# Nanobody variants against a RelE/StbE toxin

The target is a bacterial addiction module toxin of the RelE/StbE family.

Target sequence: MLEIELKKKFTKDLKKYILNQKIELEVFDLVVENLRNQIPLDKRFKDHALSGTYKGCRECHIKPDVLLVYRVKDNVLTLVRLGSHSELF

Starting nanobody sequence: QVQLQESGGGLVQPGGSLRLSCAASGFQIINYDMSWVRQAPGEGREWVSTIEGGDGRTYYADSVEGRFTIARDNVKNTLYLLMDSLKSDDTAVYYCARILPGAIRGNYDYWGQGTQVTVSS

Backbone model:
């Protein structure tokens, strides 16, 4: 099971999305649990590697326009950003 | 599914110390604000301490500040309350609770079953 850390910007992103009721917490919690246990995500989450600004990171879709940007390196799951495509890219 | 399980309570003399634990499953505690809340016999529930998600800023009720320390272990997904200089007034059932982030005032969406702390000579 991976260690977990959060970027400060991710923490702010998450608070915003919860406050505005734009995220289903059960789905979010399931995805993070799977990532931490290195369980492959269901295909519906469209998990894939990123390039450019987020090189070394991956993204998955909590829902169609709610993206989780994360990184796995050195036994650490880092939650980097949460948001829409236009907000993050 | 979200579950919270407290442990570590017991009988202790005044001036003594205890460490309470709260094992969380079904979510990662680093993502949420987490609190300890206590209920003494015949009383309502009293907020004790909160640790914020992310950076882990901590807050304490005046009645426990300087004596209690809230902490978490994000690897073990466990919340702690380190209690020092215990007084008879600290006798209560202690609950671990998850706060919905972003609320102006804390709303708790999940609670544990509680652990009894009894301070008596």
């Amino acid at each position: 099971m991976l260690e977990i850390e959060l970027k400060k910007k991710f923490t702010k992103d998450l608070k915003k999305y919860i406050l505005n009721q734009k995220i289903e917490l059960e789905v979010f919690d399931l995805v993070v649990e799977n990532l931490r246990n290195q369980i492959p995500l269901d295909k519906r989450f469209k998990d894939h590697a990123l390039s450019g600004t987020y090189k070394g990171c991956r993204e998955c879709h909590i829902k169609p326009d709610v993206l989780l940007v994360y990184r796995v390196k050195d036994n650490v799951l880092t939650l980097v950003r949460l948001g829409s495509h236009s907000e993050l890219f | 599914q979200v579950q919270l399980q407290e442990s570590g309570g017991g009988l202790v003399q005044p001036g003594g110390s205890l460490r309470l634990s709260c094992a969380a499953s079904g979510f990662q505690i680093i993502n949420y604000d987490m609190s300890w809340v206590r209920q003494a016999p015949g009383e309502g529930r009293e907020w004790v301490s909160t640790i914020e998600g992310g950076d882990g800023r901590t807050y304490y009720a005046d009645s426990v500040e300087g004596r209690f320390t809230i902490a978490r272990d994000n690897v073990k997904n466990t919340l702690y309350l380190l209690m020092d200089s215990l007084k008879s007034d600290d006798t209560a059932v202690y609950y671990c609770a998850r706060i919905l982030p972003g609320a102006i005032r804390g709303n708790y969406d999940y609670w544990g079953q509680g652990t009894q702390v009894t301070v008596s000579s």

Nothing here is measured: all structures and effects on binding are computed predictions.

## Round 1: E52D+G54Y

In the binder's CDR2, E52 has no stable partner and G54 grazes target L6 and T11. Does E52D+G54Y reduce the binder's affinity for the target?

Yes, predicted affinity drops sharply, and the starting design remains the running best. The variant has no reliable modelled pose. A tyrosine may be too bulky for the space beside the glycine, though E52D could also contribute.

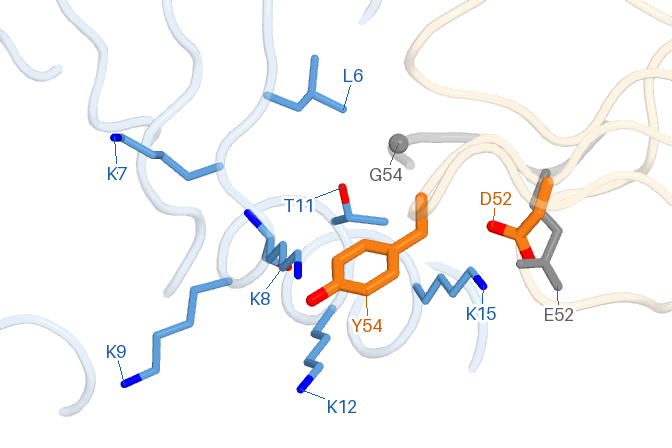
E52D+G54Y overlaid on the earlier pose, with old side chains in gray, new ones in orange and target residues, including L6, K8 and T11, in blue. In every panel, a dashed line is a polar contact in that particular model; a bond that most other predictions lack is treated as absent in the text.

## Round 2: G54S

How's binding affected by G54S alone, a smaller edit to the glycine beside target L6 and T11?

Very negatively, in the prediction. Even serine leaves the binder without a dependable placement. Position 54 may have no room for a side chain, or the loop may need a backbone shape that glycine adopts most easily.

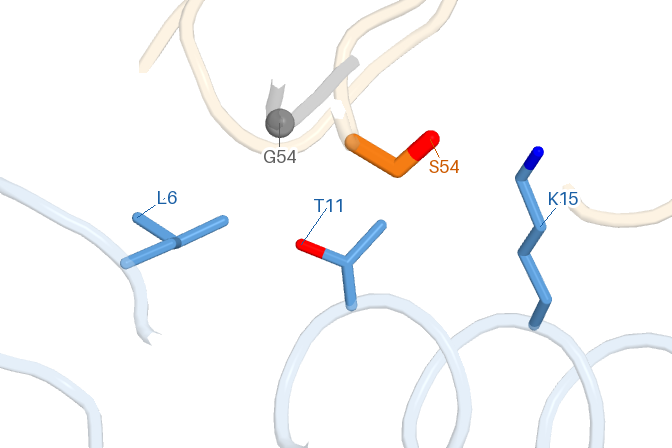
G54S overlaid on the earlier pose, near target L6, T11 and K15.

## Round 3: Y32F+D55G

Binder Y32 in CDR1 rests against target L25 and D29 and hydrogen-bonds to D29, while D55 in CDR2 brushes target K8. Will Y32F+D55G let the binder engage the target more strongly?

No, it is predicted to engage far less strongly, and its position becomes uncertain. Phenylalanine keeps the ring but lacks the hydroxyl, so losing the bond to D29 is a plausible cause. D55G may also loosen CDR2.

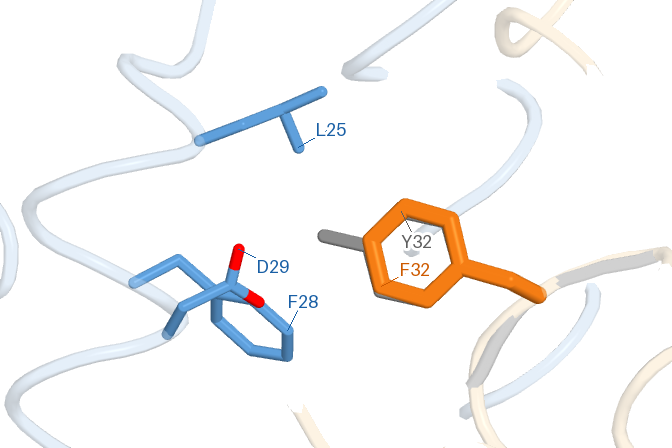
Y32F overlaid on the earlier pose, near target L25, F28 and D29.

## Round 4: I30F+G53N

Binder I30 in CDR1 lies against target strand residues I4 and L6, and G53 in CDR2 just reaches target T11. Does I30F+G53N reduce affinity?

Yes, computed affinity falls steeply. No trustworthy pose emerges. Phenylalanine is hydrophobic like isoleucine, but its ring may fit the strand poorly, an effect that cannot be separated from that of G53N.

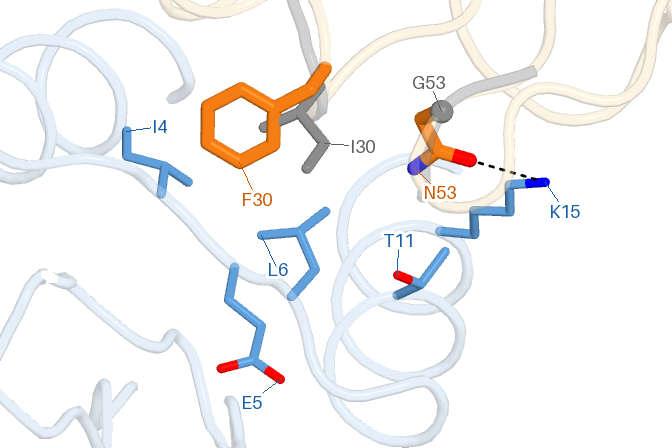
I30F+G53N beside target I4, L6, T11 and K15.

## Round 5: I29L+G53S

Binder I29 in CDR1 makes no lasting contact, and G53 lightly touches target T11. How's binding affected by I29L+G53S?

Very positively, the model predicts, and this variant becomes the running best. L29 still has no steady partner, and S53 only brushes target T11 and K15. The gains lie elsewhere: binder D33 forms a salt bridge with target K15, while L100 and P101 in CDR3 settle against target I18 and K15, respectively. Framework V75 loses its backbone hydrogen bond to target R36.

The edits may reshape the loops so that they sit better along the target's helix, but neither can take the credit alone.

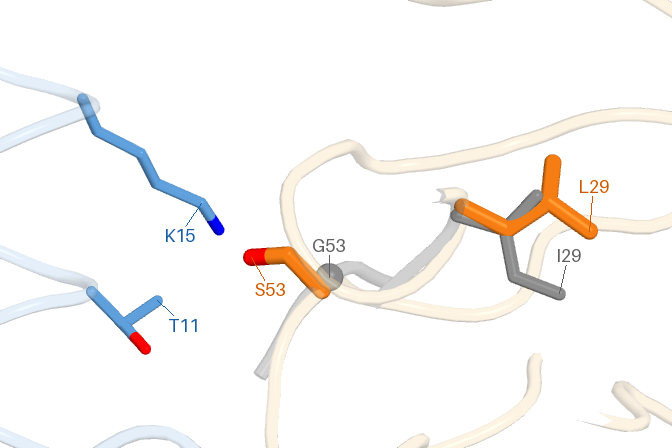
I29L+G53S, shown with target T11 and K15.

## Round 6: G26Y+G54T

Binder G26 in CDR1 skims target D29 and E33, as G54 does target L6 and T11. Will G26Y+G54T let the new running best engage more strongly?

No, modelled engagement is much weaker, with no well-defined pose. Since G54S is damaging by itself, threonine at that position is a likely cause, which leaves the effect of G26Y unknown.

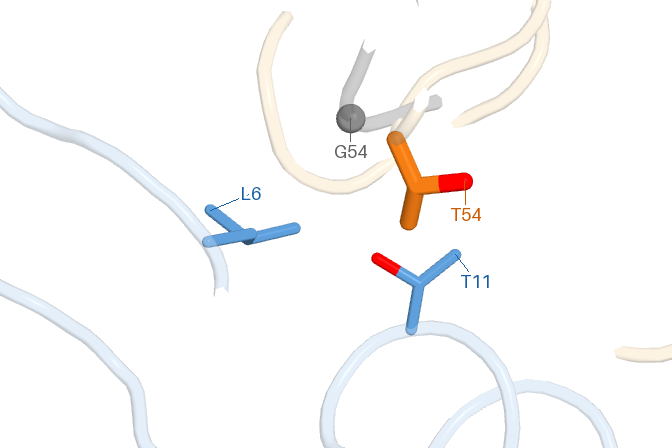
G54T overlaid on the earlier pose, near target L6 and T11.

## Round 7: Q28T+D33G

In CDR1, Q28 leans on target I4 and hydrogen-bonds to target R36, while D33 pairs with target K15. Does Q28T+D33G lower affinity?

Yes, predicted affinity is far lower, and the model cannot place the binder reliably. Threonine may be too short to reach R36, and glycine cannot form the salt bridge. Either loss could matter.

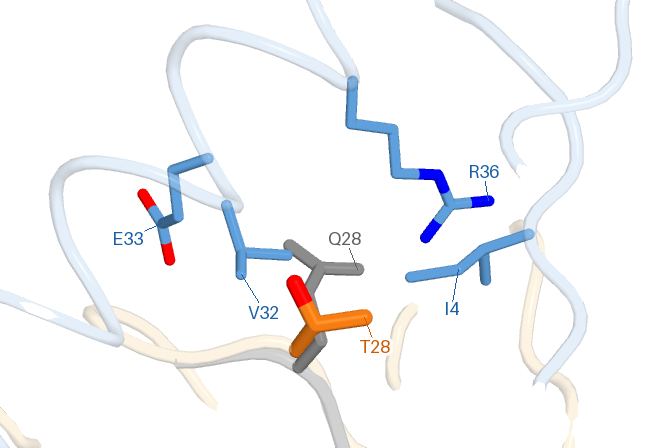
Q28T overlaid on the earlier pose, near target I4, E33 and R36.

## Round 8: Y32R+P101F

Binder Y32 contacts target L25 and bonds to target D29, and P101 sits against target K15 and I18. How's binding affected by Y32R+P101F?

Predicted binding suffers badly. R32 only grazes target I18 and L25, and F101 just reaches target L19. Binder F27 loses its backbone hydrogen bond to target E33, and binder L100 its packing against I18. Both replacements are longer, and together they may displace the loops.

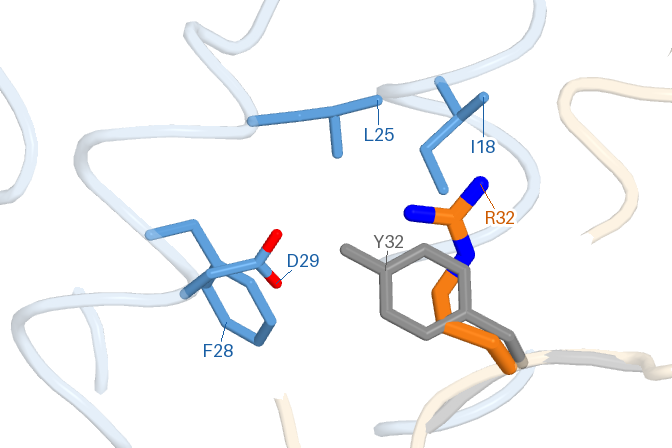
Y32R beside target I18, L25, F28 and D29.

## Round 9: Q28H+I30L

Binder Q28 touches target I4 and bonds to target R36, while binder I30 covers target I4 and L6. Will Q28H+I30L strengthen engagement?

No, expected engagement is far weaker, and the binding arrangement is unresolved. Leucine differs from isoleucine only in branching, and histidine can still form hydrogen bonds. This suggests that exact shape matters at one or both positions.

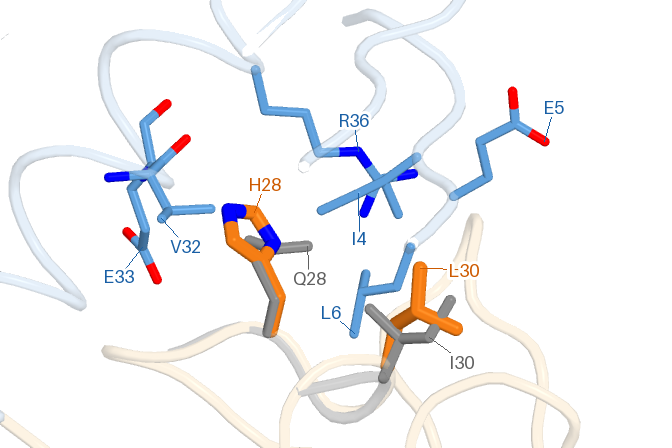
Q28H+I30L overlaid on the earlier pose, near target I4, L6 and R36.

## Round 10: Y32K+G102W

Binder Y32 rests on target L25 and D29, and G102 in CDR3 brushes target L19. Does Y32K+G102W reduce affinity?

Yes, modelled affinity decreases greatly, and no convincing pose remains. Lysine could in principle pair with D29, but it lacks tyrosine's flat packing surface. Tryptophan may also crowd CDR3.

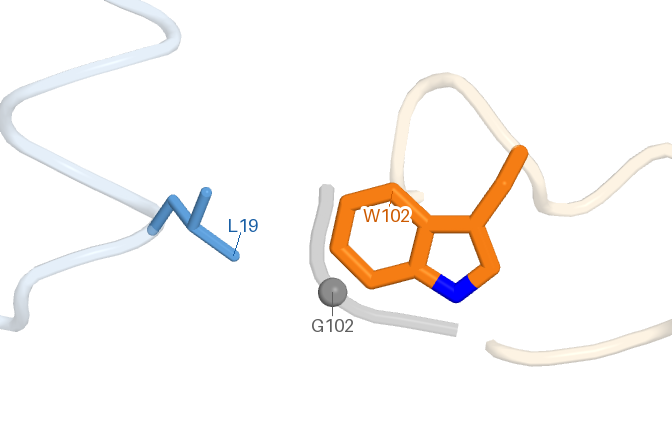
G102W overlaid on the earlier pose, near target L19.

## Round 11: F27Y+G54M

Binder F27 in CDR1 lies against target D29 and has a backbone hydrogen bond to target E33, while binder G54 skims target L6 and T11. How's binding affected by F27Y+G54M?

Very negatively, by prediction, with the binder's placement in doubt. F27Y adds only a hydroxyl. The earlier edits at position 54 make loss of the glycine the likelier cause.

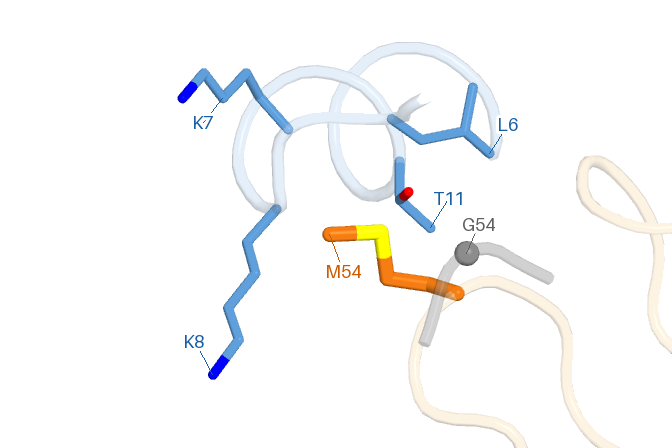
G54M beside target L6, K7, K8 and T11.

## Round 12: D33S+D109L

Binder D33 forms the salt bridge with target K15, and D109 in CDR3 grazes target L25. Will D33S+D109L let the binder hold on more strongly?

No, its predicted hold is far weaker, and the model settles on no clear pose. Serine has no charge to offer K15, which may explain the drop, although leucine could separately disturb CDR3.

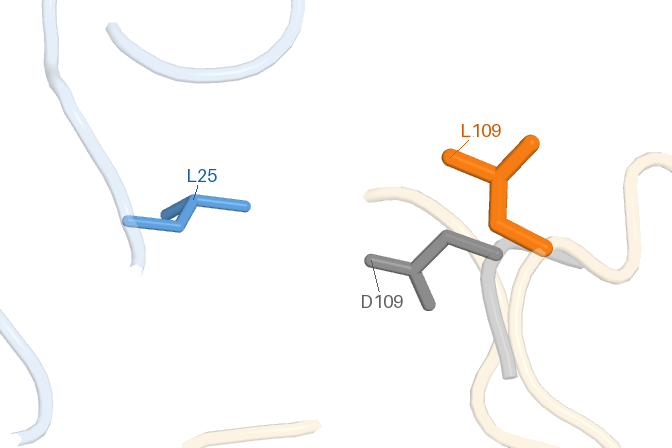
D109L overlaid on the earlier pose, near target L25.

## Round 13: N31L

Binder N31 in CDR1 sits against target L14 and F28. Does N31L reduce the binder's affinity?

No, predicted affinity increases, and N31L joins I29L+G53S in the running best. L31 keeps those contacts and also reaches target L6, F10 and V32. Binder Y32 gains packing against target I18, while binder F27 loses its backbone bond to target E33.

The target residues that L31 touches are all hydrophobic. Asparagine's amide probably gives up water there without finding good hydrogen-bond partners, whereas leucine, similar in size but nonpolar, suits the patch.

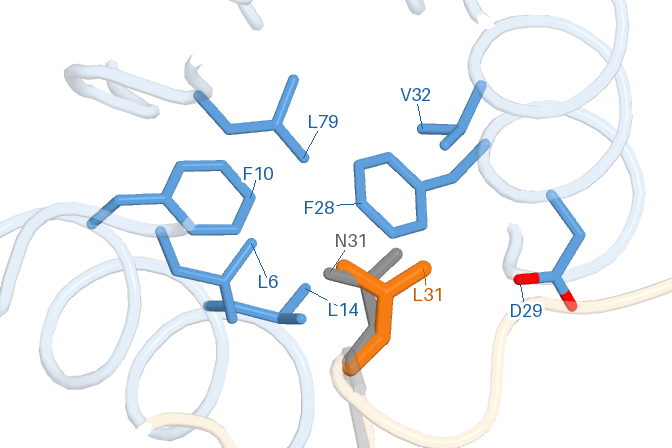
N31L among target L6, F10, L14, F28 and V32.

## Round 14: D109G

How's binding affected by D109G, which removes a CDR3 side chain in faint contact with target L25?

It isn't, really: predicted binding is about the same, and the edit is not carried forward. G109 has no lasting contact, so the aspartate appears dispensable. That points toward D33S as the problem in round 12, though glycine and leucine need not behave alike.

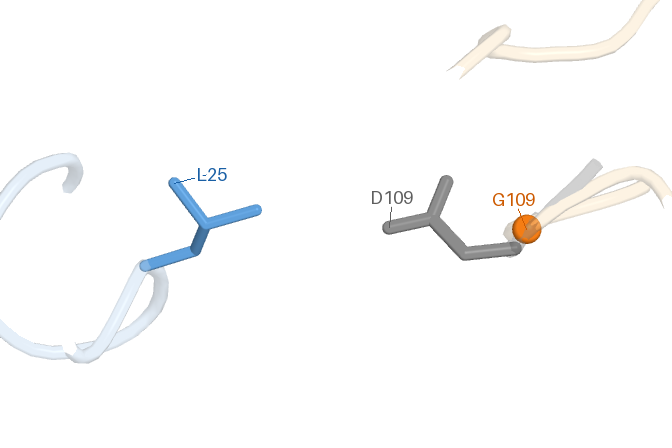
D109G beside target L25.

## Round 15: Y32E+Y110F

Binder Y32 now lies against target I18, L25 and D29, still bonding to D29, and Y110 in CDR3 brushes target E26. Will Y32E+Y110F make engagement stronger?

No, computed engagement is much weaker, with no reliable pose. Glutamate removes the ring and would put a negative charge beside D29. That seems more disruptive than losing the hydroxyl of Y110, but the edits are not tested apart.

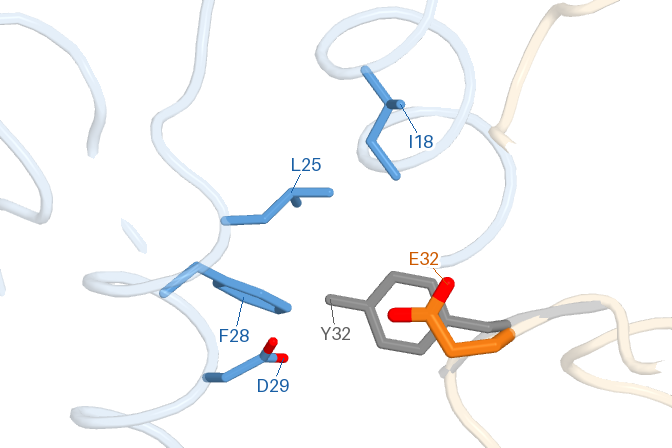
Y32E overlaid on the earlier pose, near target I18, L25 and D29.

## Round 16: F27R+L31N

Binder F27 leans on target D29, and binder L31 nestles among target L6, F10, L14, F28 and V32. Does F27R+L31N reduce affinity?

Yes, predicted affinity decreases. R27 keeps the contact with D29, adds a salt bridge to it and restores the backbone bond to target E33. However, binder R98 loses its own bridge to D29, and N31 retains only L14 and F28. One salt bridge seems merely to replace another, so undoing the gain of round 13 probably accounts for the decline.

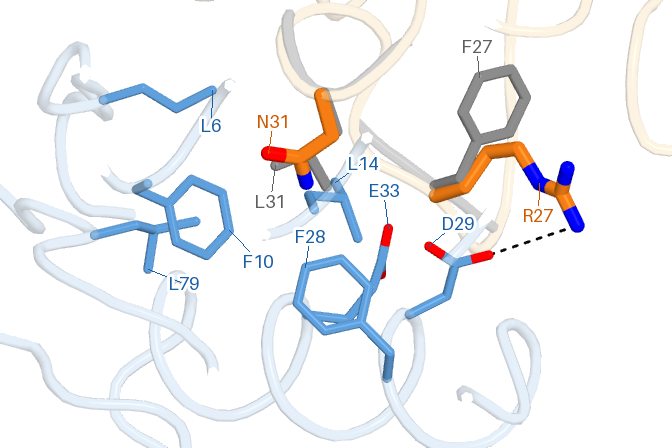
F27R+L31N beside target L14, F28, D29 and E33.

## Round 17: L31Y+L100R

Binder L31 occupies the hydrophobic patch around target L14 and F28, and binder L100 now only grazes target I18 and L25. How's binding affected by L31Y+L100R?

Predicted binding is far poorer, and the pose is uncertain. Tyrosine may be too large or too polar for the patch, and arginine would bring a charge near nonpolar residues. Either could be responsible.

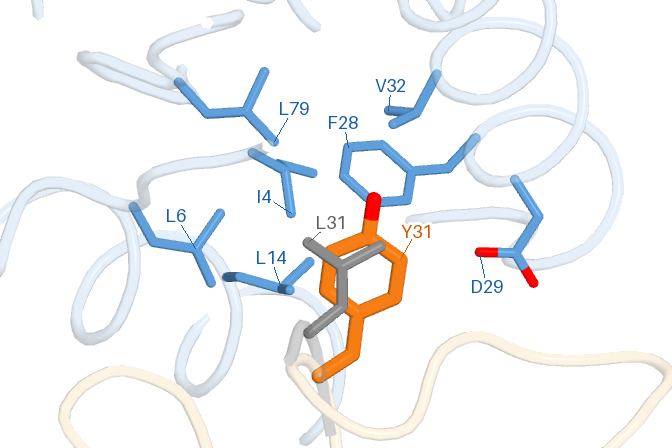
L31Y among target L6, L14, F28 and V32.

## Round 18: S53Y+R98F

Binder S53 lightly touches target T11 and K15, and R98 in CDR3 forms a salt bridge with target D29. Will S53Y+R98F let the binder engage more strongly?

No, far less strongly, according to the model. Y53 presses against T11, but F98 finds no steady partner. Binder D33 loses its bridge to K15, P101 its packing against that lysine, and L31 its packing against target V32. The missing charge, the bulky tyrosine or both may shift the binder.

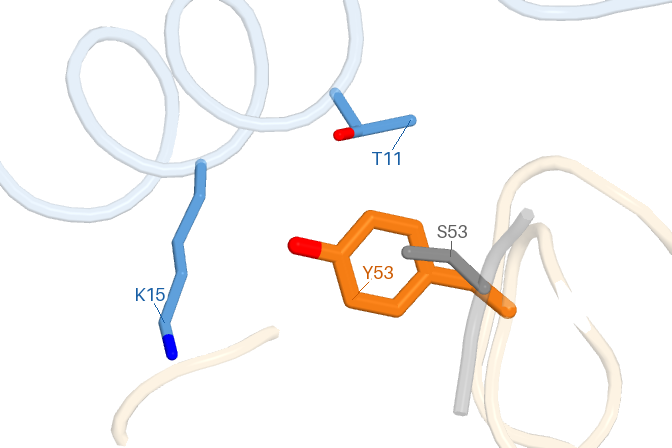
S53Y beside target T11 and K15.

## Round 19: S53T

Does S53T, which adds a methyl group to the serine brushing target T11 and K15, reduce affinity?

No, predicted affinity holds steady, and the running best keeps its serine. T53 sits more closely against T11, but the contact brings no evident gain. Either small hydroxyl-bearing residue seems to fit.

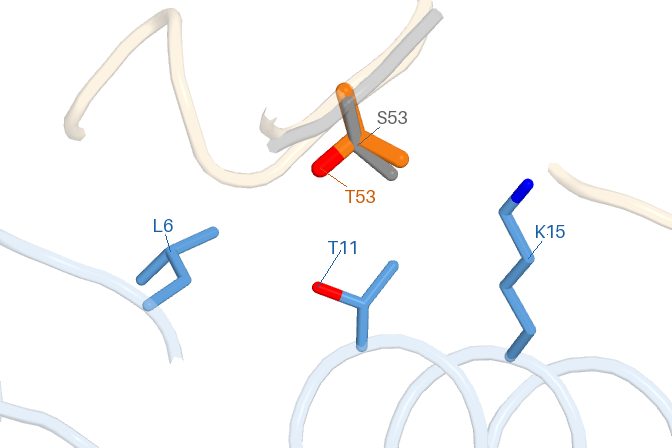
S53T beside target L6, T11 and K15.

## Which design ranks highest?

The round 13 design, carrying I29L+N31L+G53S, ranks highest. It is predicted to bind far better than the start, and its interface is modelled with confidence.

Final sequence: QVQLQESGGGLVQPGGSLRLSCAASGFQLILYDMSWVRQAPGEGREWVSTIESGDGRTYYADSVEGRFTIARDNVKNTLYLLMDSLKSDDTAVYYCARILPGAIRGNYDYWGQGTQVTVSS

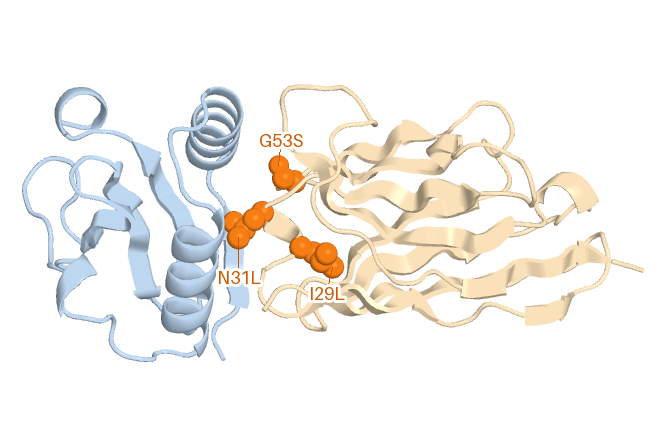
The final complex, with the target in pale blue, the binder in pale orange and side chains that differ from the start as orange spheres.

## What does this target want from a binder?

The predictions favor an interface carried mainly by CDR1, with a hydrophobic center. The clearest preference is for leucine at binder position 31, facing target L6, F10, L14, F28 and V32. Beside it, binder I30 covers target I4 and L6, and binder Y32 supplies a ring for target I18 and L25 and a hydrogen bond for D29. Binder F27 also rests on target D29, and P101 on target K15 and I18.

Around this center, the predictions favor matched polar partners: binder D33 with target K15, binder R98 with target D29, and binder Q28 with target E33 and R36. These binder residues are only edited alongside others, so their individual worth is inferred.

Loop shape appears to matter too. The favored designs combine L29 with serine or threonine at position 53 and keep glycine at 54, while D109 seems expendable. The predictions disfavor every tested replacement of G54, even serine alone. They also disfavor the paired edits that replace Y32 or I30, remove either salt bridge, or put asparagine or tyrosine in place of L31.